# Side-chain replacements in a minibinder against UPF0102 protein JGI1_02250

The target was JGI1_02250, a bacterial protein of the UPF0102 family.

Target sequence: MKKDKGKIGEDIAVKFLSRKGYKILKRNYRYGHGEIDIIAMDKDVLIFVEVRMKLSDKFGSPEDSITIKKREQLKKIANAFIQMNDVNFSECRFDVIGITFKDGKFTINHIENAFQ

Starting binder, 72 residues: SEVKKAARELAEKLKKMSKEERAQLVRIGVMAVIGFQKLANNASDKAAEEAAERYAAIGGIILLAFVYLENQ

Folding the sequences together gives this model.
Amino acid sequence: MKKDKGKIGEDIAVKFLSRKGYKILKRNYRYGHGEIDIIAMDKDVLIFVEVRMKLSDKFGSPEDSITIKKREQLKKIANAFIQMNDVNFSECRFDVIGITFKDGKFTINHIENAFQ
Amino acid sequence: SEVKKAARELAEKLKKMSKEERAQLVRIGVMAVIGFQKLANNASDKAAEEAAERYAAIGGIILLAFVYLENQ
């Protein structure tokens, strides 16, 4: 199943997180050959967000396909962000925002602590 | 579906709009989907819920049109 994220999916996710009270620190943070879609803060929790979007609900949820290789890649990029930026936090986590177009509207599924 | 057809028709019109006009419409669509969906979830009566869902659906058509434009 091919990930269908684009600028629209990120815009939805950023607005969704902002309305939840998260502070958006960075979008599309690149390190090496990879990137983290959104880096946000909720109080003192540093949150790295992967955004997935799918226009059809025929096959799996957009949040279902984070491979072990992808998880390791995201961890490396997150560590680079922490080392290269002066950010204070008490803990960090990895979240997934799955966006599905269903029944004429976009539905958002925010999975906190999607992997470790 | 009628929603997908409306979005495809809108996508054709979006090609003729300026970059600035498209950016503004994206912001409106995102605000509509997020803001009215939350309002619908918190509505205390059914009429208010249905109105909020209708506005969110219009925002959804706008955003789907931009998704189609991105994929062309």

The site comprised a target helix bearing Lys7, Ile8, Asp11, Ile12, Lys15, Phe16 and Arg19, strands bearing Phe101 and Lys105 through Ile108, and nearby loops that included Leu55. The binder faced it mainly with helices 2 and 3. All structures and outcomes were computed rather than measured, with each ranking drawn from a model's assessment of the predicted interface. Each design was made from, and compared with, the best so far, called the incumbent.

## Ala23→Asp

Binder Ala23, in helix 2, had no steady contact with the target. With aspartate there, the design ranked far higher and became the incumbent. Asp23 formed a salt bridge with target Lys15, and the pose shifted, bringing binder Val30 against target Phe16 and binder Arg27 against target Lys15. The charge pair probably helped seat the helix.

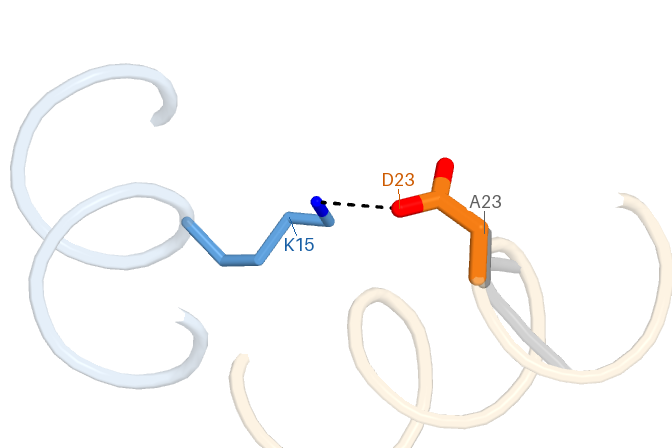
Ala23→Asp beside target Lys15, with the old binder laid onto the new pose, the old side chain gray, the new one orange and the target blue. Each close-up shows one of several predicted models, with close polar atoms joined by dashes; the text follows the consensus of the predictions, so the two can differ.

## Val26→Met/Met31→Gln/Gly60→Ile

In helix 2, Val26 grazed target Ile8, Ile12 and Lys15, and Met31 rested on target Arg19. Gly60, in helix 3, just reached target Phe106. The combination ranked far lower. Met26 packed against target Ile8 and Lys15, Gln31 stayed on Arg19, and Ile60 met target Phe101, Gly104 and Lys105. Binder Val3 and Lys4 lost Phe101. Bulk at position 60 may have displaced them, though no replacement was isolated.

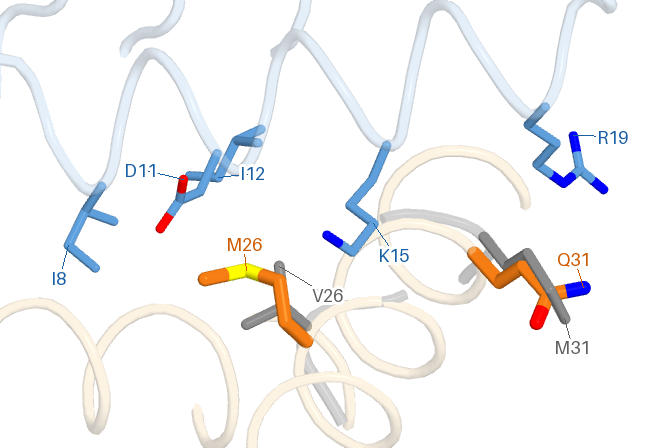
Val26→Met and Met31→Gln with target Ile8, Asp11, Ile12, Lys15 and Arg19.

## Gly35→Lys

Gly35, in binder helix 2, made no lasting target contact. This design ranked far below the incumbent. Lys35 sat near target Arg19, and the bridge from binder Asp23 to target Lys15 disappeared. In this background, repulsion between the positive side chains may have unsettled the helix.

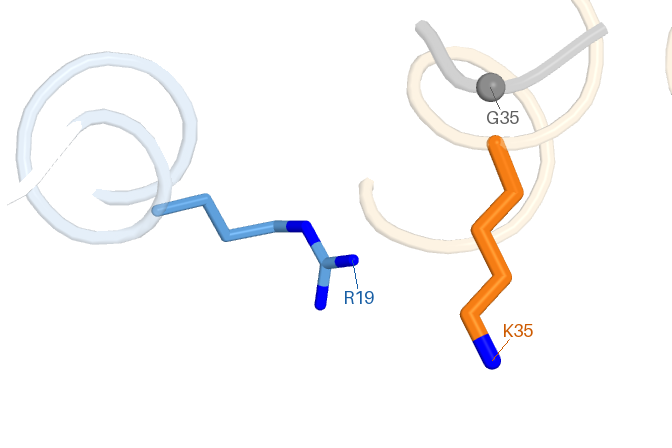
Gly35→Lys with target Arg19.

## Asp23→Leu/Met31→Val/Gln37→His

Along helix 2, Asp23 paired with target Lys15, Met31 touched target Arg19, and Gln37 had no steady partner. Replacing all three ranked far lower. The binder could not be placed reliably. Leucine cannot form a salt bridge, which offered a plausible cause, but the other replacements may have contributed.

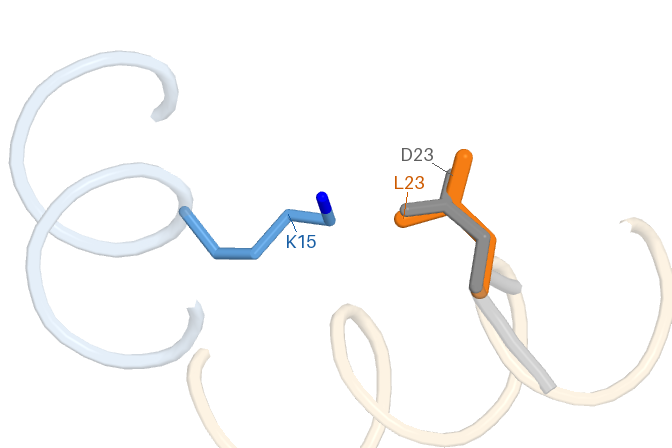
Asp23→Leu near target Lys15, with the variant laid onto the incumbent's pose.

## Val30→Trp

Binder Val30, midway along helix 2, nestled among target Ile12, Lys15, Phe16 and Ile108. Tryptophan sent the design far down the ranking. Trp30 kept only Ile12 and Lys15, the binder shifted toward target Leu55, and its Asp23 salt bridge broke. The indole ring was probably too large for the space valine had filled.

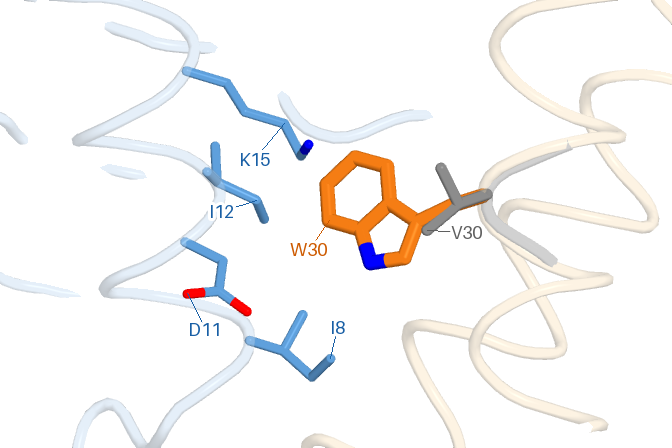
Val30→Trp with target Ile8, Asp11, Ile12 and Lys15, the old binder laid onto the new pose.

## Gly60→Trp

Binder Gly60 lay at the edge of contact with target Phe106. The tryptophan design ranked far lower and had no dependable pose. Having no side chain, glycine probably let helix 3 approach the target strands more closely than a large ring would allow.

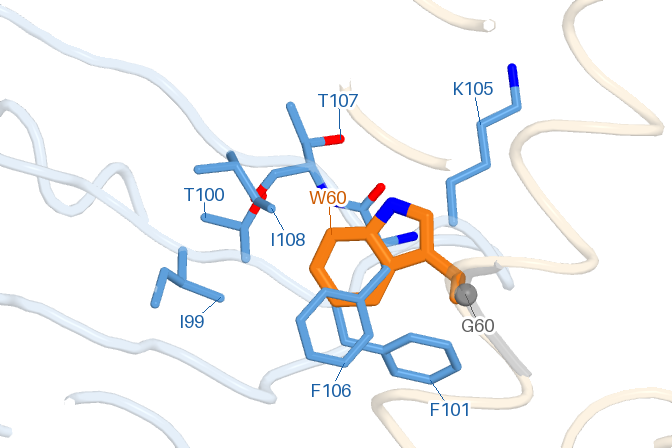
Gly60→Trp laid onto the incumbent's pose, with target residues including Phe101, Lys105 and Phe106.

## Gly60→Leu

Leucine next replaced the same glycine beside target Phe106. The result ranked far below the incumbent, and the binder's placement was uncertain. Together with the isoleucine and tryptophan designs, this suggested too little room for a bulky side chain, however hydrophobic the surroundings.

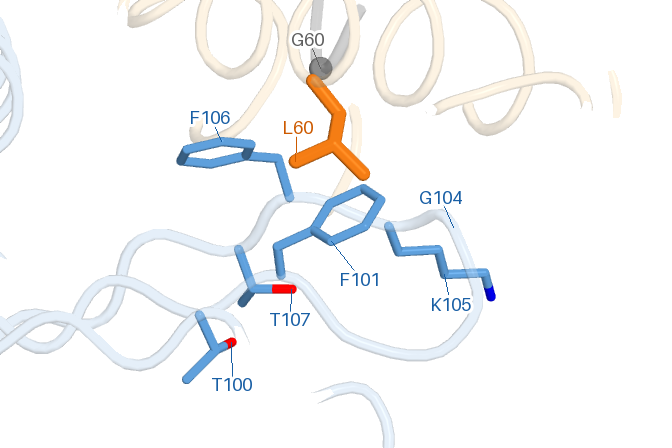
Gly60→Leu laid onto the incumbent's pose, near target Phe101, Gly104, Lys105 and Phe106.

## Val30→Ala/Glu53→Pro/Leu63→His

Binder Val30 contacted target Ile12, Lys15, Phe16 and Ile108. In helix 3, Glu53 had no steady partner, while Leu63 lay against target Ile12 and Phe106. This design ranked far lower, and no trustworthy pose emerged. Alanine could leave a cavity, proline could disrupt the helix, and histidine could bury polar atoms, but their effects were not separable.

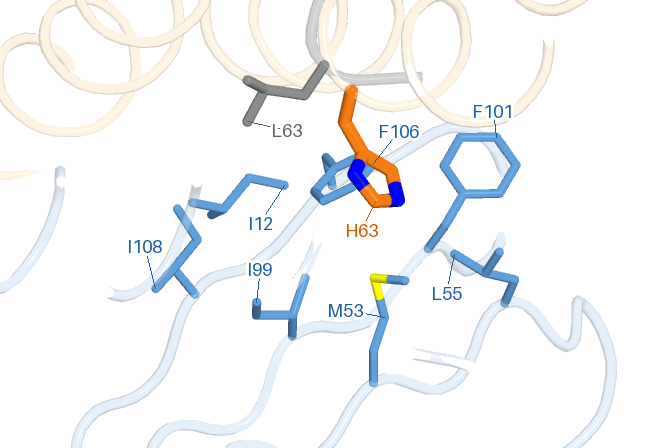
Leu63→His laid onto the incumbent's pose, among target residues including Ile12, Met53, Phe101 and Phe106.

## Ile34→Leu

Ile34, in binder helix 2, packed against target Phe16. Its isomer ranked far lower. Leu34 retained Phe16 and added target Arg19, but binder Lys4 lost target Phe101, and binder Leu64 and Val67 lost target Phe106. The different branching may have tilted the binder away from the strands.

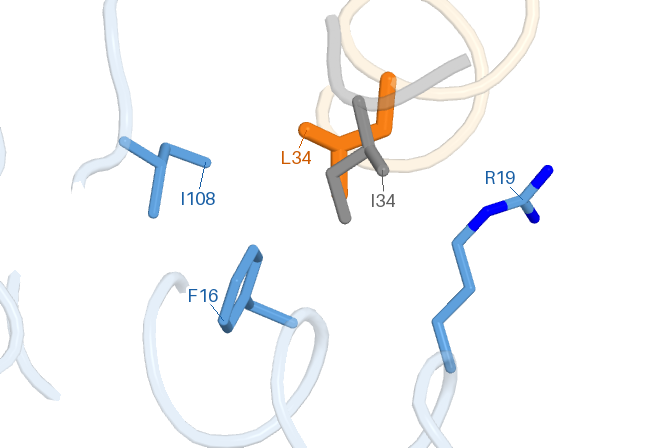
Ile34→Leu with target Phe16, Arg19 and Ile108.

## Leu63→Arg

Binder Leu63 touched target Ile12 and Phe106, spanning helix and strand. Arginine put the design far below the incumbent, with no reliable placement. Burying a long, charged side chain between these nonpolar residues was probably costly.

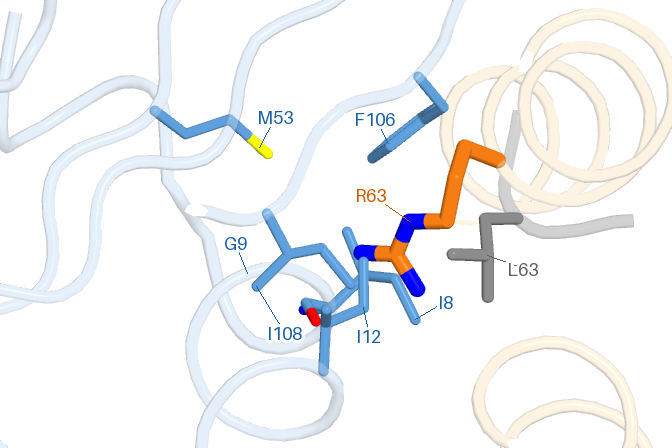
Leu63→Arg laid onto the incumbent's pose, near target Ile8, Ile12, Met53, Phe106 and Ile108.

## Asp23→Glu

Binder Asp23 held the salt bridge to target Lys15. The glutamate design ranked lower. Glu23 only brushed the lysine, suggesting that the extra methylene positioned the same charge less well.

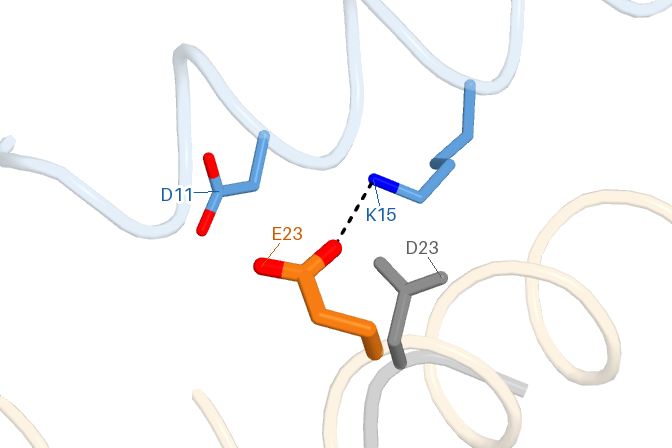
Asp23→Glu with target Asp11 and Lys15.

## Val30→Ser

Binder Val30 filled the space among target Ile12, Lys15, Phe16 and Ile108. With serine, the design ranked far lower and yielded no credible pose. A small polar group probably left this patch poorly filled. Alongside tryptophan, it pointed to a need for a nonpolar side chain of moderate size.

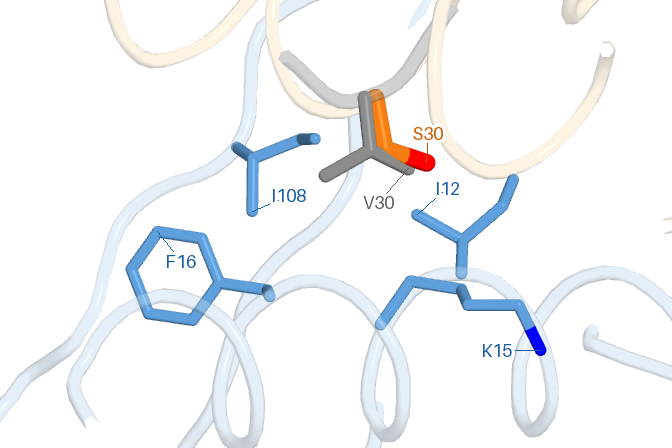
Val30→Ser laid onto the incumbent's pose, with target Ile12, Lys15, Phe16 and Ile108.

## Arg27→Asp

Arg27, in binder helix 2, leaned on target Lys15, placing positive charges close together. The charge reversal ranked higher and was carried forward with Asp23. Asp27 still touched Lys15 and formed a salt bridge with target Arg19. Exchanging repulsion for attraction likely explained the gain.

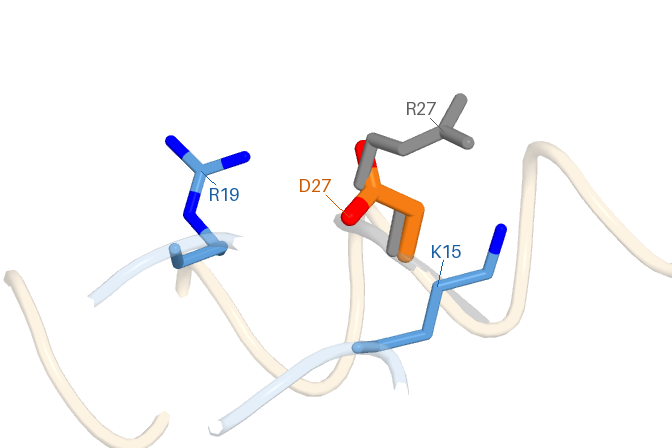
Arg27→Asp with target Lys15 and Arg19.

## Lys19→Pro/Arg22→Gln/Phe66→Met

Binder Lys19 and Arg22, early in helix 2, had no steady target contacts, while Phe66 in helix 3 covered target Ile8. The design ranked about level, and the incumbent stayed. Pro19 and Gln22 remained unengaged, Met66 kept Ile8, and binder Val26 traded Ile8 for target Asp11 and Ile12. Methionine apparently supplied adequate nonpolar cover in this combination.

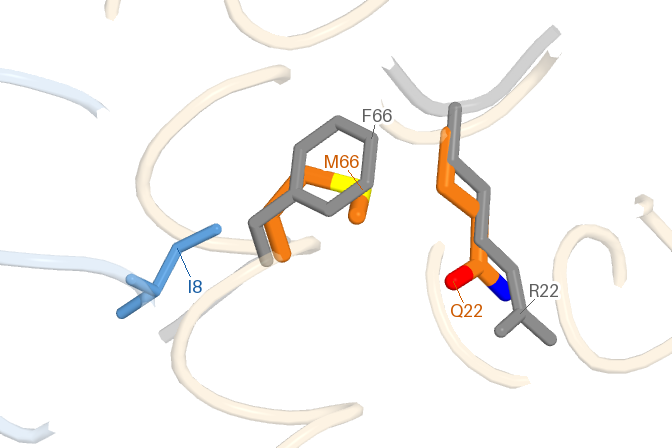
Phe66→Met and Arg22→Gln with target Ile8.

## Val3→Asn/Met31→Asn/Val67→Tyr

Val3, in helix 1, touched target Phe101, and binder Met31 touched target Arg19. Val67, in helix 3, met target Ile8, Met53, Leu55 and Phe106. Together the replacements ranked far lower. Asn3 only grazed target Gly104, Asn31 hydrogen-bonded to Arg19, and Tyr67 lost Phe106. Binder Asp27 switched its salt bridge to target Lys15, and Asp23 lost its own. This rearrangement may have hurt, but could not be traced to one replacement.

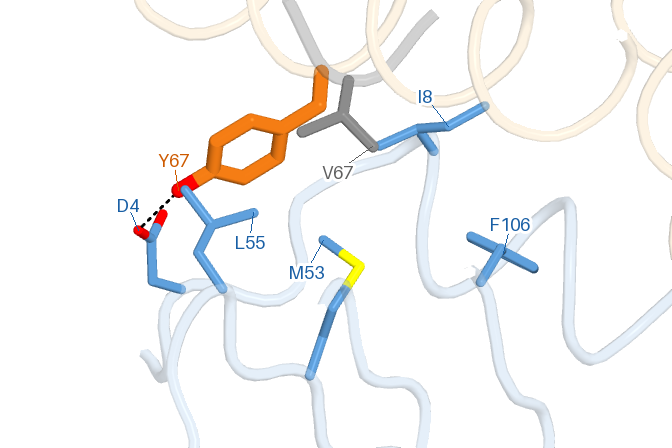
Val67→Tyr with target Asp4, Ile8, Met53, Leu55 and Phe106.

## Phe66→Asp

Binder Phe66 rested on target Ile8. Aspartate ranked far lower, leaving the pose unresolved. Since methionine had been tolerated, the position probably needed nonpolar surface, which a short carboxylate could not provide, more than it needed a ring.

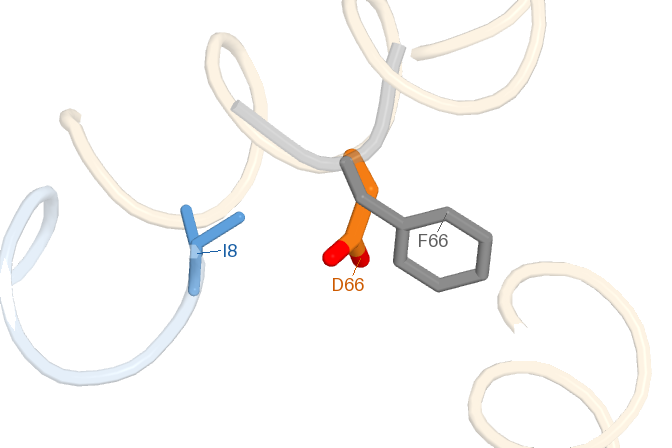
Phe66→Asp with target Ile8.

## Lys4→Glu

Lys4, in binder helix 1, lay against target Phe101. The ranking was essentially unchanged, and the incumbent was retained. Glu4 kept the contact, which presumably relied on the side chain's carbon stem rather than its charge.

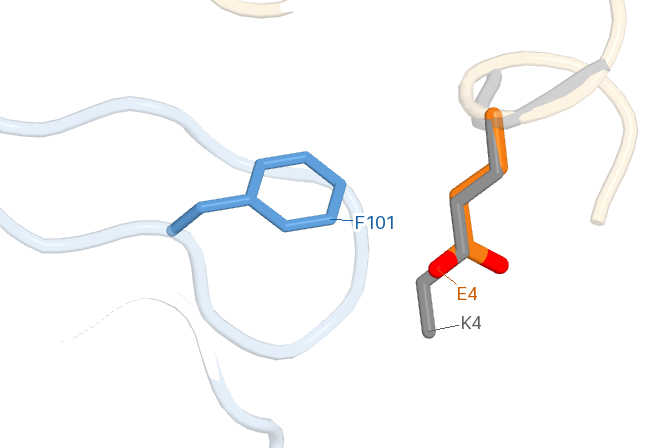
Lys4→Glu with target Phe101.

## Val3→Ala/Lys4→Glu/Gly35→Lys

Binder Val3 and Lys4 both touched target Phe101, while Gly35 had no steady partner. This design ranked higher and became the incumbent. None of the new side chains made a steady target contact. Binder Val26, Val33 and Ile34 gained target Asp11, Phe106 and Arg19, respectively, while binder Val30, Leu64 and Val67 lost target Ile108, Phe106 and Ile8. These contacts did not clearly explain the gain. Lys35, costly earlier, may have been easier to accommodate with Asp27 in place of arginine, but that was not tested separately.

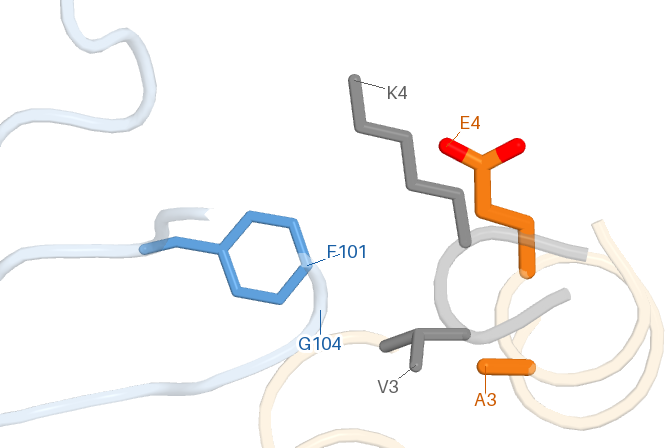
Val3→Ala and Lys4→Glu with target Phe101 and Gly104.

## Val3→Ala/Lys4→Glu/Ala23→Asp/Arg27→Asp/Gly35→Lys

The best design overall carried these five replacements and ranked far higher than the start. Its interface was predicted with confidence.

Final sequence: SEAEKAARELAEKLKKMSKEERDQLVDIGVMAVIKFQKLANNASDKAAEEAAERYAAIGGIILLAFVYLENQ

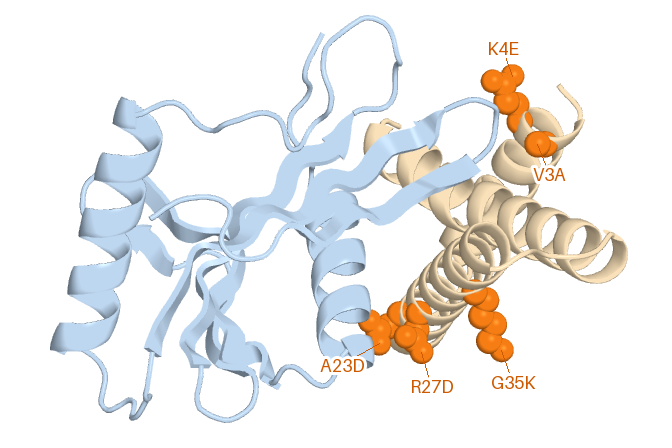
The whole final complex, with the target pale blue, the binder pale orange and side chains that differ from the start as orange spheres.

## What this target wants from a binder

The predictions favored acidic side chains facing target Lys15 and Arg19: aspartate at binder positions 23 and 27, with the longer glutamate less suitable at 23.

Beside these charges, they favored closely fitted nonpolar packing. Binder Val30 and Ile34 lay against target Phe16, Leu63 spanned target Ile12 and Phe106, and phenylalanine or methionine at 66 covered target Ile8. In the final model, binder Glu70 also hydrogen-bonded to the backbone of target Lys7 and Ile8, binder Gln37 to that of target Ile108, and binder Glu53 paired with target Lys105, though none was tested alone.

The predictions disfavored bulk at binder position 60, oversized or small polar residues at 30, leucine at 34, arginine at 63 and aspartate at 66. Position 4 accepted either charge, while the outcome with lysine at 35 depended on the rest of the sequence.